# Fitting a nanobody to an HNH endonuclease motif protein

A surface rich in glutamine, arginine and lysine is an awkward thing to bind. These side chains are flexible and comfortable in water, so a binder has to replace the hydrogen bonds it strips from them while finding enough nonpolar surface to lean on. That was the problem posed by this site, a patch of helices and loops on an HNH endonuclease signature motif containing protein from Gammaproteobacteria.

The target sequence: MSKPRISLKKPRNRAFNQQQGRCYYCGTLMWAKSPKEVISKLKVTKKQAESLMCTGEHLTAHRDGGDDSYENIVAACLYCNQKRHKRKDDLSPVKYKALVKRRLEKGRWRNW

The starting binder, a nanobody of 114 residues: QVQLVESGGGLVQVGGSLRLSCVVSGSTISGNQIGWYRQAPGKRREMVADIFPLDITEYAGSVKGRFTISRDNAKKTSYLQMNNVKPEDTGVYYCRLLLDRFYWGQGTQVTVSS

Predicted complex (target, then binder):
Amino acid sequence: MSKPRISLKKPRNRAFNQQQGRCYYCGTLMWAKSPKEVISKLKVTKKQAESLMCTGEHLTAHRDGGDDSYENIVAACLYCNQKRHKRKDDLSPVKYKALVKRRLEKGRWRNW
Amino acid sequence: QVQLVESGGGLVQVGGSLRLSCVVSGSTISGNQIGWYRQAPGKRREMVADIFPLDITEYAGSVKGRFTISRDNAKKTSYLQMNNVKPEDTGVYYCRLLLDRFYWGQGTQVTVSS
């Protein structure tokens, strides 16, 4: 049997706290335990809040020598995480953050 | 190589004002989380203020309404304007930047005297 997957919850939770609960990429408030943490504060629907779940994000991918250490994991909202991983190109997190910033400034990152 | 250098600390009277600066070299600060933390002797380092992408700001409850964090992206500098300072604001103030990891400055001492 293969070994169980190593959980990223601890480095993610630390990153969440160090980032004041805000996404590495877009700066939106995220939730860690329940969508209710953000619904009233951001006045978003339940469906919109689902995309603001906190996820763990590698700054350096494992194939490029990155590991699962606390220093290599940042907290990112599910929306930014999913959009990044749907891309066909291989933007680094820093370059992807710059793209997200440009789109947010133009009002083109989220349709809500 | 990324470096953060704080300045502007010193002695300030209760009720007075002080402006701290953090100059970043070796990276941009635009679109990145940059903030200020402080530590009094024998106590844990605590968050004071942070700026997030799109210049969203957060403050510790103890400094809301008295301190203002800002940044000048062209000068790669973050500022902490401290107004109406209190004795409990005494401590070493550190700048922190989140890029590919967290980077810290060396700290600058702020001492509030009566």

However believable they look, the structures and binding effects here were all computed, never measured. Residues are numbered sequentially along each chain, not by an antibody scheme.

In the starting model, the binder's Tyr37, Met47, Asp50 and Phe52 gathered around the target's Gln20, and the binder's Glu58 paired with the target's Arg22. Of the binding loops, CDR1 reached the target's Gln18, Lys97 and Lys101, CDR2 stretched to its Leu104, and CDR3 lay along its Gln18, Gln19 and Tyr24. At each step, a script made one or two swaps in the incumbent, the best binder design so far.

Step 1. D100E lengthened an acidic side chain in CDR3, where Asp100 had only grazed the target's Leu59 and Glu71. Against the target, the variant was predicted to perform worse than the incumbent. Glu100 brushed the same residues and Tyr24, while binder Gln33 lost its hydrogen bond to the target's Gln18 backbone and binder Asp50 lost its bond to target Gln20. The extra length may have nudged the binder out of alignment.

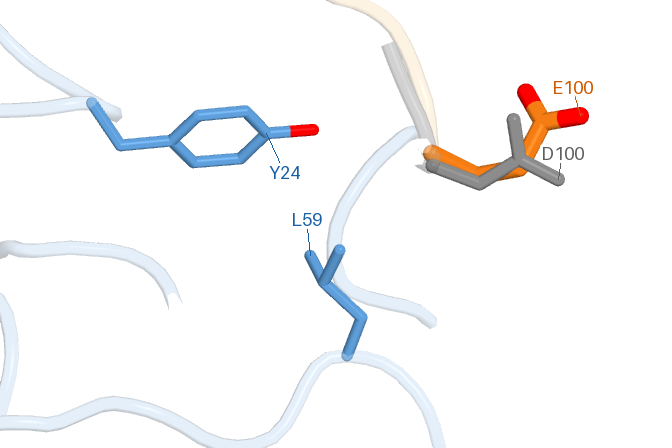
D100E beside the target's Tyr24 and Leu59, with the old side chain in gray, the new one in orange and target residues in blue. Throughout, dashed lines are the polar contacts of just the one model drawn; the text goes by what most predictions agree on, which may be fewer bonds.

Step 2. D50H replaced the CDR2 aspartate that lay against the target's Gln20 and hydrogen-bonded to it. The predicted effect on affinity was strongly detrimental. No reliable bound arrangement emerged, so there were no new contacts to read. A compact carboxylate is a good acceptor for a glutamine amide, and a bulkier, mostly neutral ring probably fitted that crowded spot poorly.

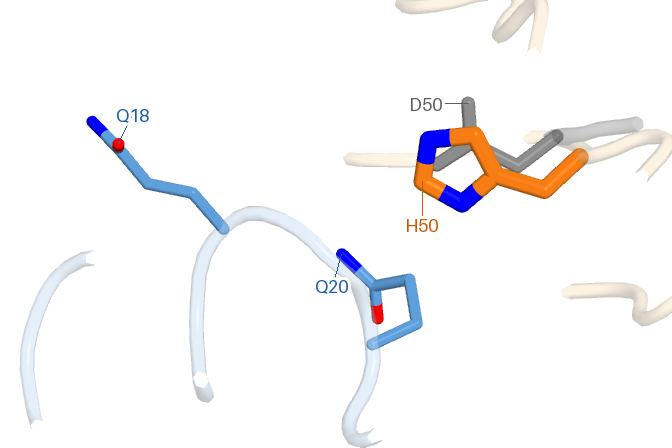
D50H with the target's Gln18 and Gln20.

Step 3. D100L put a hydrophobic side chain of similar size in place of Asp100, at the fringe of the target's Leu59 and Glu71. According to the prediction, this variant bound far worse than the incumbent. Leu100 settled against target Val94, and target Gln20 gained a hydrogen bond from binder Gln33 but lost the one with binder Asp50. A new greasy contact apparently could not repay the loss of the carboxylate.

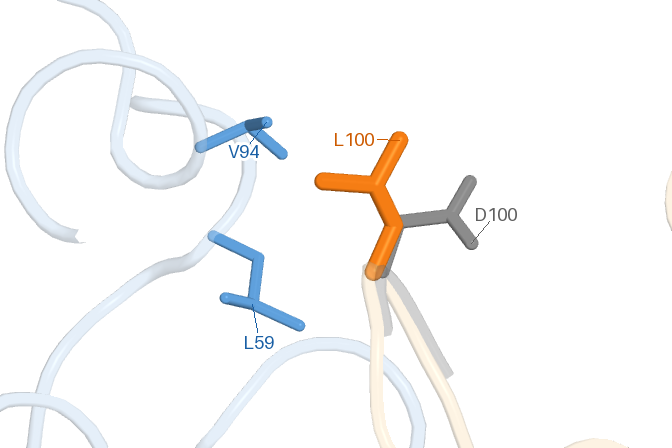
D100L with the target's Leu59 and Val94.

Step 4. G31Q added a side chain to CDR1, where Gly31 skimmed the target's Lys97 and Lys101, and L98E put a charge in CDR3, where Leu98 rested on the target's Gln19 and Tyr24. Engineered into the incumbent, the pair was expected to loosen binding greatly. The model could not place the binder with confidence. Burying a charge in place of leucine was a plausible cause, though losing glycine's backbone freedom could also have mattered.

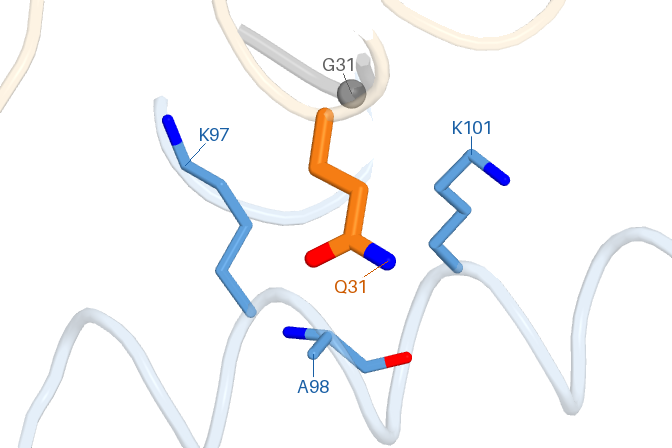
G31Q, with the variant laid onto the earlier design's pose, near the target's Lys97, Ala98 and Lys101.

Step 5. Q33L removed the CDR1 amide that bonded to the target's Gln18 backbone, and E58Y removed the CDR2 acid that lay along target Arg22 in a salt bridge. The variant performed far worse than the incumbent in the prediction, and its position on the target was uncertain. Each swap gave up a polar pairing, so either or both could have been responsible.

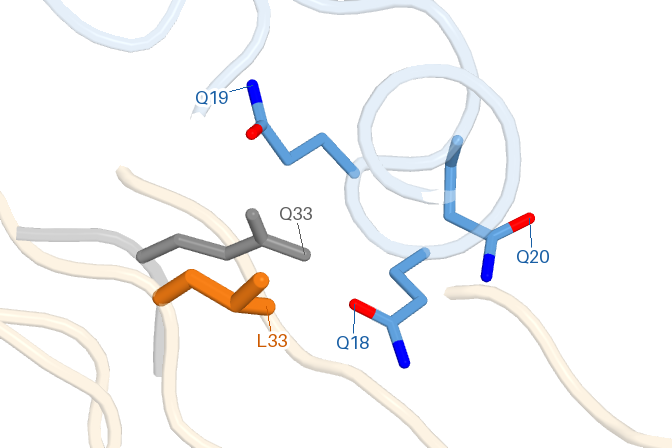
Q33L with the target's Gln18, Gln19 and Gln20.

Step 6. F52L and P53I changed neighbors in CDR2: Phe52 had covered the target's Gln19, Gln20 and Arg22, and Pro53 had sat against its Cys26 and Gly27. The computed effect on affinity was severely detrimental. No dependable complex was found. Leucine lacks the flat face that suits amide and guanidinium groups, and isoleucine may have reshaped the loop, but their effects could not be separated.

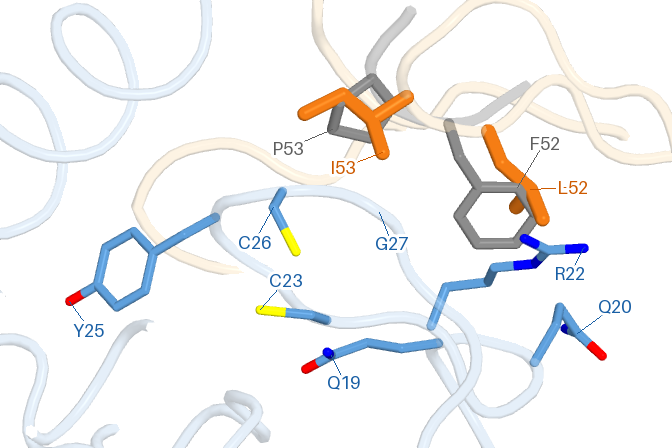
F52L and P53I amid the target's Gln19, Gln20, Arg22, Cys26 and Gly27.

Step 7. F52W enlarged the ring lying over the target's Gln19, Gln20 and Arg22. The prediction had this variant binding worse than the incumbent. Trp52 held on to Gln19 and Arg22 but left Gln20. Binder Leu54 gained contact with target Glu105, and the backbone of binder Leu98 bonded to target Lys97, yet the binder's Gln33 and Asp50 lost their hydrogen bonds and its Pro53 slipped off target Cys26. The larger ring seemed to shift the binder away from the glutamines.

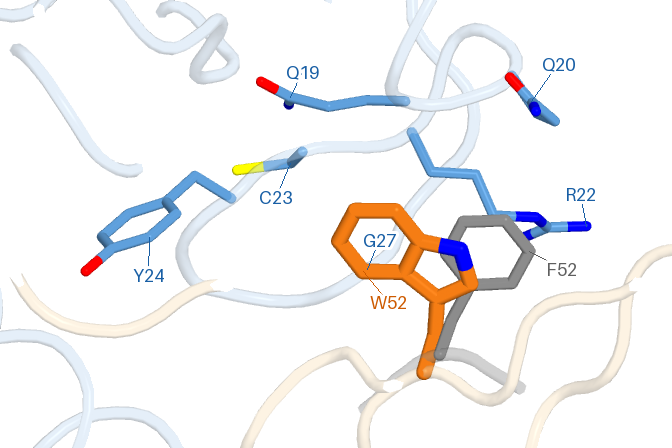
F52W with target residues including Gln19, Gln20 and Arg22.

Step 8. I56T shrank a CDR2 residue in faint contact with the target's Arg22 and Gly27, while D100N neutralized the aspartate near its Leu59 and Glu71. Built into the incumbent, these swaps were predicted to loosen binding sharply. Both new residues stayed peripheral, but the hydrogen bonds from binder Gln33 and Asp50 vanished, and binder Phe52 came off target Gln19. A need for charge at position 100 would fit, although Thr56 may have contributed.

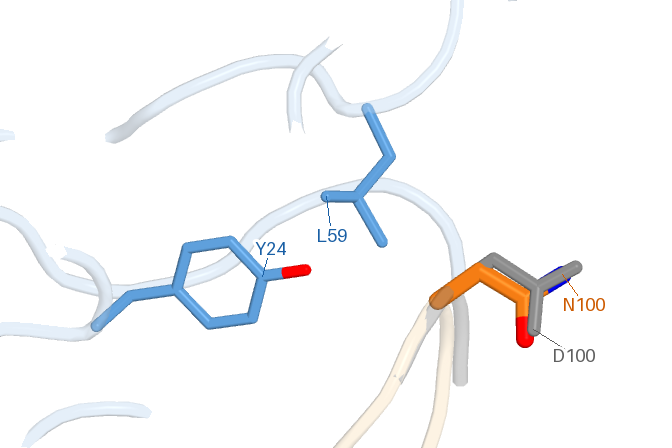
D100N with the target's Tyr24 and Leu59.

Step 9. P53A trimmed the proline that met the target's Cys26 and Gly27, and F102Y added a hydroxyl to the CDR3 ring resting on its Gln18. Against the target, the variant was predicted to perform better, and it became the incumbent, carrying both swaps forward. Ala53 only brushed target Cys26 and Leu104, while Tyr102 stayed on Gln18. Binder Glu58 now also leaned on target Gln20, and binder Arg96 gained a hydrogen bond to target Gln18. A more pliable CDR2 or a more polar ring might have improved the fit, but neither swap was tested alone.

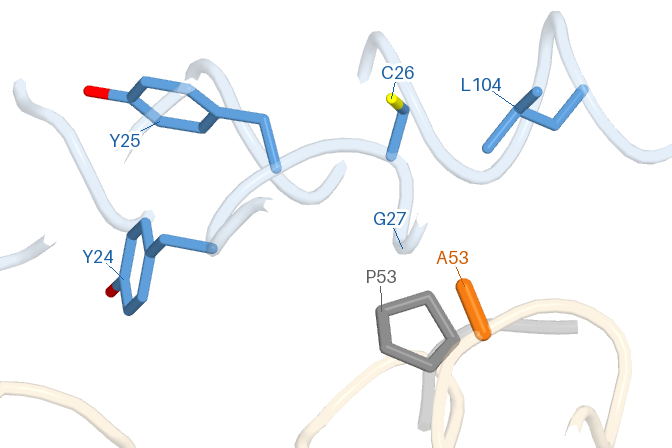
P53A with target residues including Cys26, Gly27 and Leu104.

Step 10. D100F put an aromatic ring in place of Asp100, which in the new incumbent lightly touched the target's Leu59 and Val94. The expected effect on affinity was heavily detrimental. The model gave no trustworthy placement. As with leucine earlier, nonpolar neighbors on the target did not seem to make this a pocket worth filling.

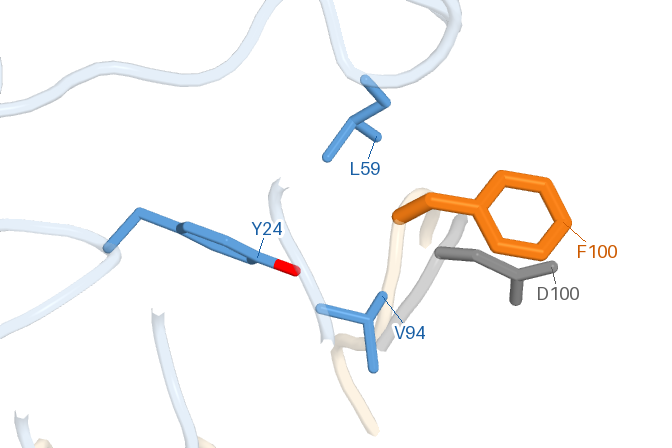
D100F, overlaid on the earlier design's pose, with the target's Tyr24, Leu59 and Val94.

Step 11. D100L came up again, now alongside Ala53 and Tyr102, replacing the aspartate at the edge of the target's Leu59 and Val94. According to the prediction, it bound far worse than the incumbent. This time its contacts could not be assigned. A similar result in both backgrounds suggested that the aspartate itself was valuable.

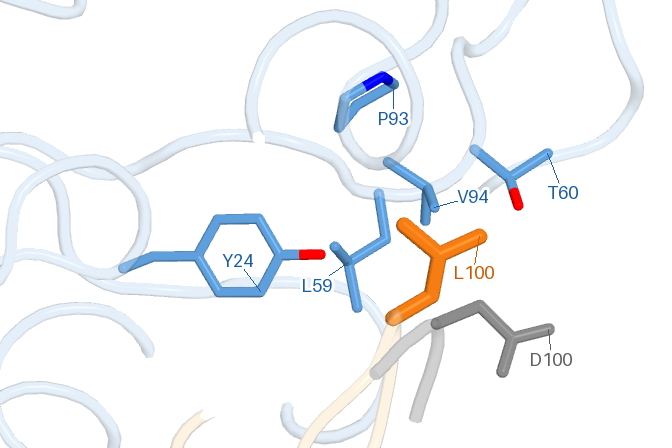
D100L with target residues including Leu59, Pro93 and Val94.

Step 12. L54G deleted the CDR2 side chain that nestled against the target's Leu104. Introduced into the incumbent, it loosened modelled binding by a wide margin. Gly54 scarcely reached target Cys26 and Leu104. Binder Ala53 moved against Cys26, but binder Asp50 let go of target Gln20 and binder Gln33 lost its bond to the target's Gln18 backbone. The leucine pairing had probably been a hydrophobic anchor that steadied the polar contacts.

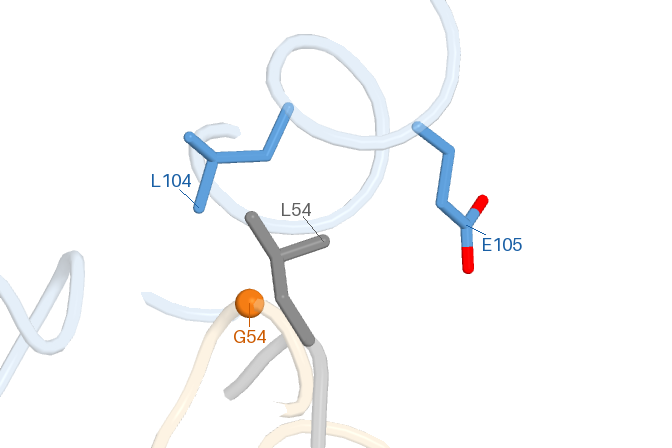
L54G with the target's Leu104 and Glu105.

Step 13. D50T took away the carboxylate bonded to the target's Gln20, and F52D put one in place of the ring spanning its Gln19, Gln20 and Arg22. The effect on predicted affinity was very damaging. No convincing binding geometry remained. An acid near arginine might look attractive, but it presumably could not make up for changing both of these partners of Gln20.

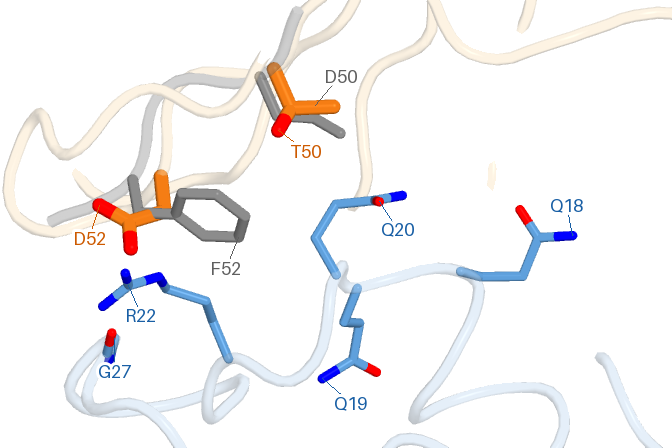
D50T and F52D with target residues including Gln19, Gln20 and Arg22.

Step 14. Q33L replaced the glutamine that bonded to the target's Gln18 backbone and now also pressed on its Gln19, while F52W enlarged the ring over its Gln19, Gln20 and Arg22. By the prediction, the variant bound far worse than the incumbent, with no well-defined complex. Tryptophan had already been unfavorable alone in the earlier background, and losing the amide may have added to the cost.

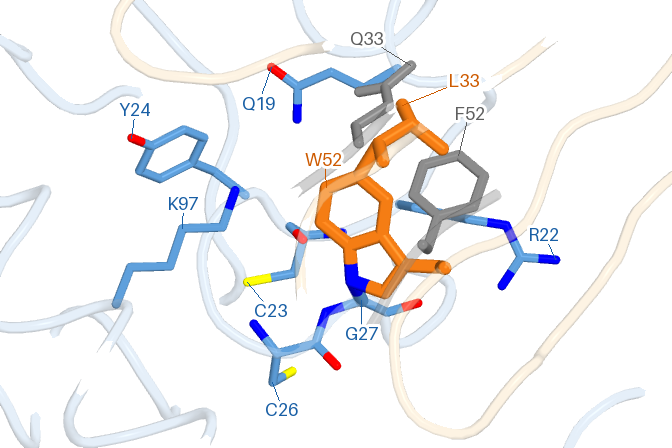
Q33L and F52W with target residues including Gln19, Arg22 and Tyr24.

Step 15. F52Y added just a hydroxyl to the ring covering the target's Gln19, Gln20 and Arg22. Placed in the incumbent, the swap was expected to weaken binding drastically. The binder's position was too uncertain to show why. Together with the tryptophan result, this hinted at a snug space with little room beyond a plain phenyl ring.

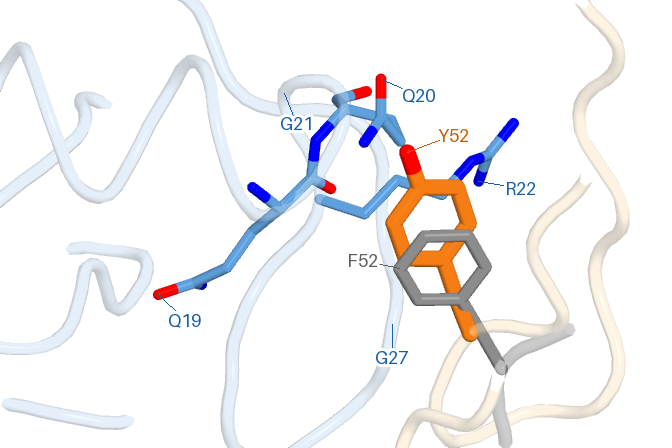
F52Y, superimposed on the earlier design's pose, with the target's Gln19, Gln20 and Arg22.

Step 16. T28D added a negative charge to CDR1, where Thr28 had made no lasting contact with the target. The variant was computed to perform better than the incumbent and took its place. Asp28 made no lasting contact either, so the contacts did not explain the gain. Longer-range attraction to this lysine- and arginine-rich target was one possibility, and an effect on loop shape was another.

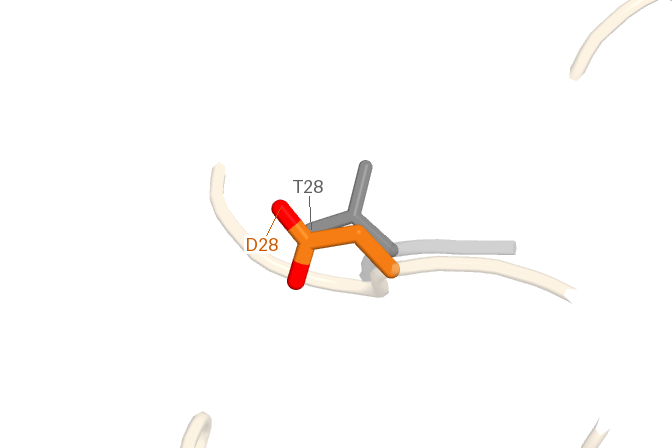
T28D, with no target residue near enough to be drawn.

Step 17. E58N put a shorter, neutral amide in place of the glutamate that lay against the target's Gln20 and Arg22 and formed a salt bridge with the latter. The predicted effect on affinity was detrimental. Asn58 only just reached Gln20 and no longer engaged Arg22, which suggested that charge, reach or both had been useful.

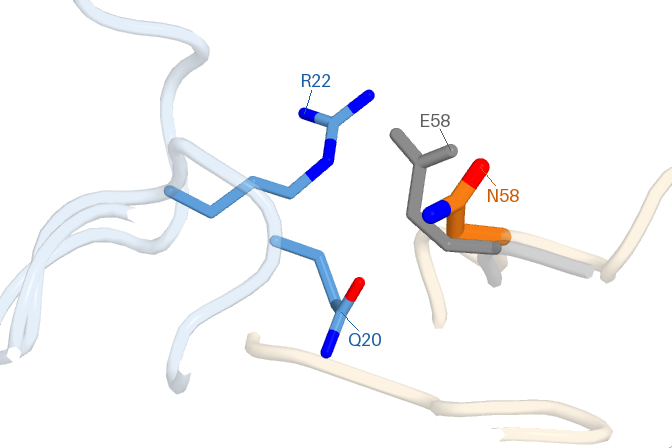
E58N with the target's Gln20 and Arg22.

The best design overall was the incumbent from step 16, carrying T28D, P53A and F102Y. It was predicted to bind better than the starting nanobody, with moderate confidence in its modelled interface.

The final sequence: QVQLVESGGGLVQVGGSLRLSCVVSGSDISGNQIGWYRQAPGKRREMVADIFALDITEYAGSVKGRFTISRDNAKKTSYLQMNNVKPEDTGVYYCRLLLDRYYWGQGTQVTVSS

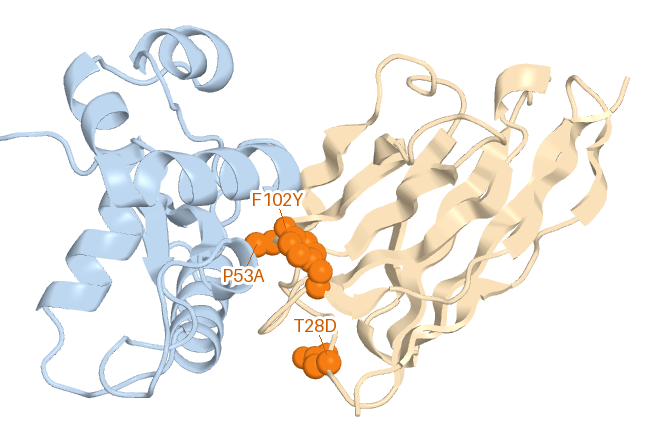
The whole final complex, with the target in pale blue, the binder in pale orange and the side chains that differ from the start as orange spheres.

The predictions favored a binder that satisfied the target's run of glutamines and the arginine beside it. Target Gln20 took hydrogen bonds from the binder's Tyr37 and short, acidic Asp50, with Met47 alongside. Target Gln18 took them from the binder's Gln33 and Arg96 and lay against the ring of Tyr102. Phenylalanine was the best residue tried at binder position 52, and the long, acidic Glu58 suited target Arg22. Around this center, the binder's Leu54 and Leu98 supplied hydrophobic contact with the target's Leu104 and Tyr24 respectively, while its small polar Ser30 and Asn32 bonded to the target's Lys101 and Lys97. Of these roles, only those at positions 50, 52, 54 and 58 were probed by single swaps.

At the binder's margins, the predictions preferred aspartate at positions 28 and 100, despite little or no direct contact, and they favored Ala53 and Tyr102 as a pair. They argued against enlarging Phe52, stripping Leu54, replacing the acids at 50 and 58, or making position 100 longer or hydrophobic. Above all, they disfavored new contacts won at the expense of the glutamine network: every variant modelled as losing the hydrogen bond between binder Asp50 and target Gln20 was predicted to bind less well.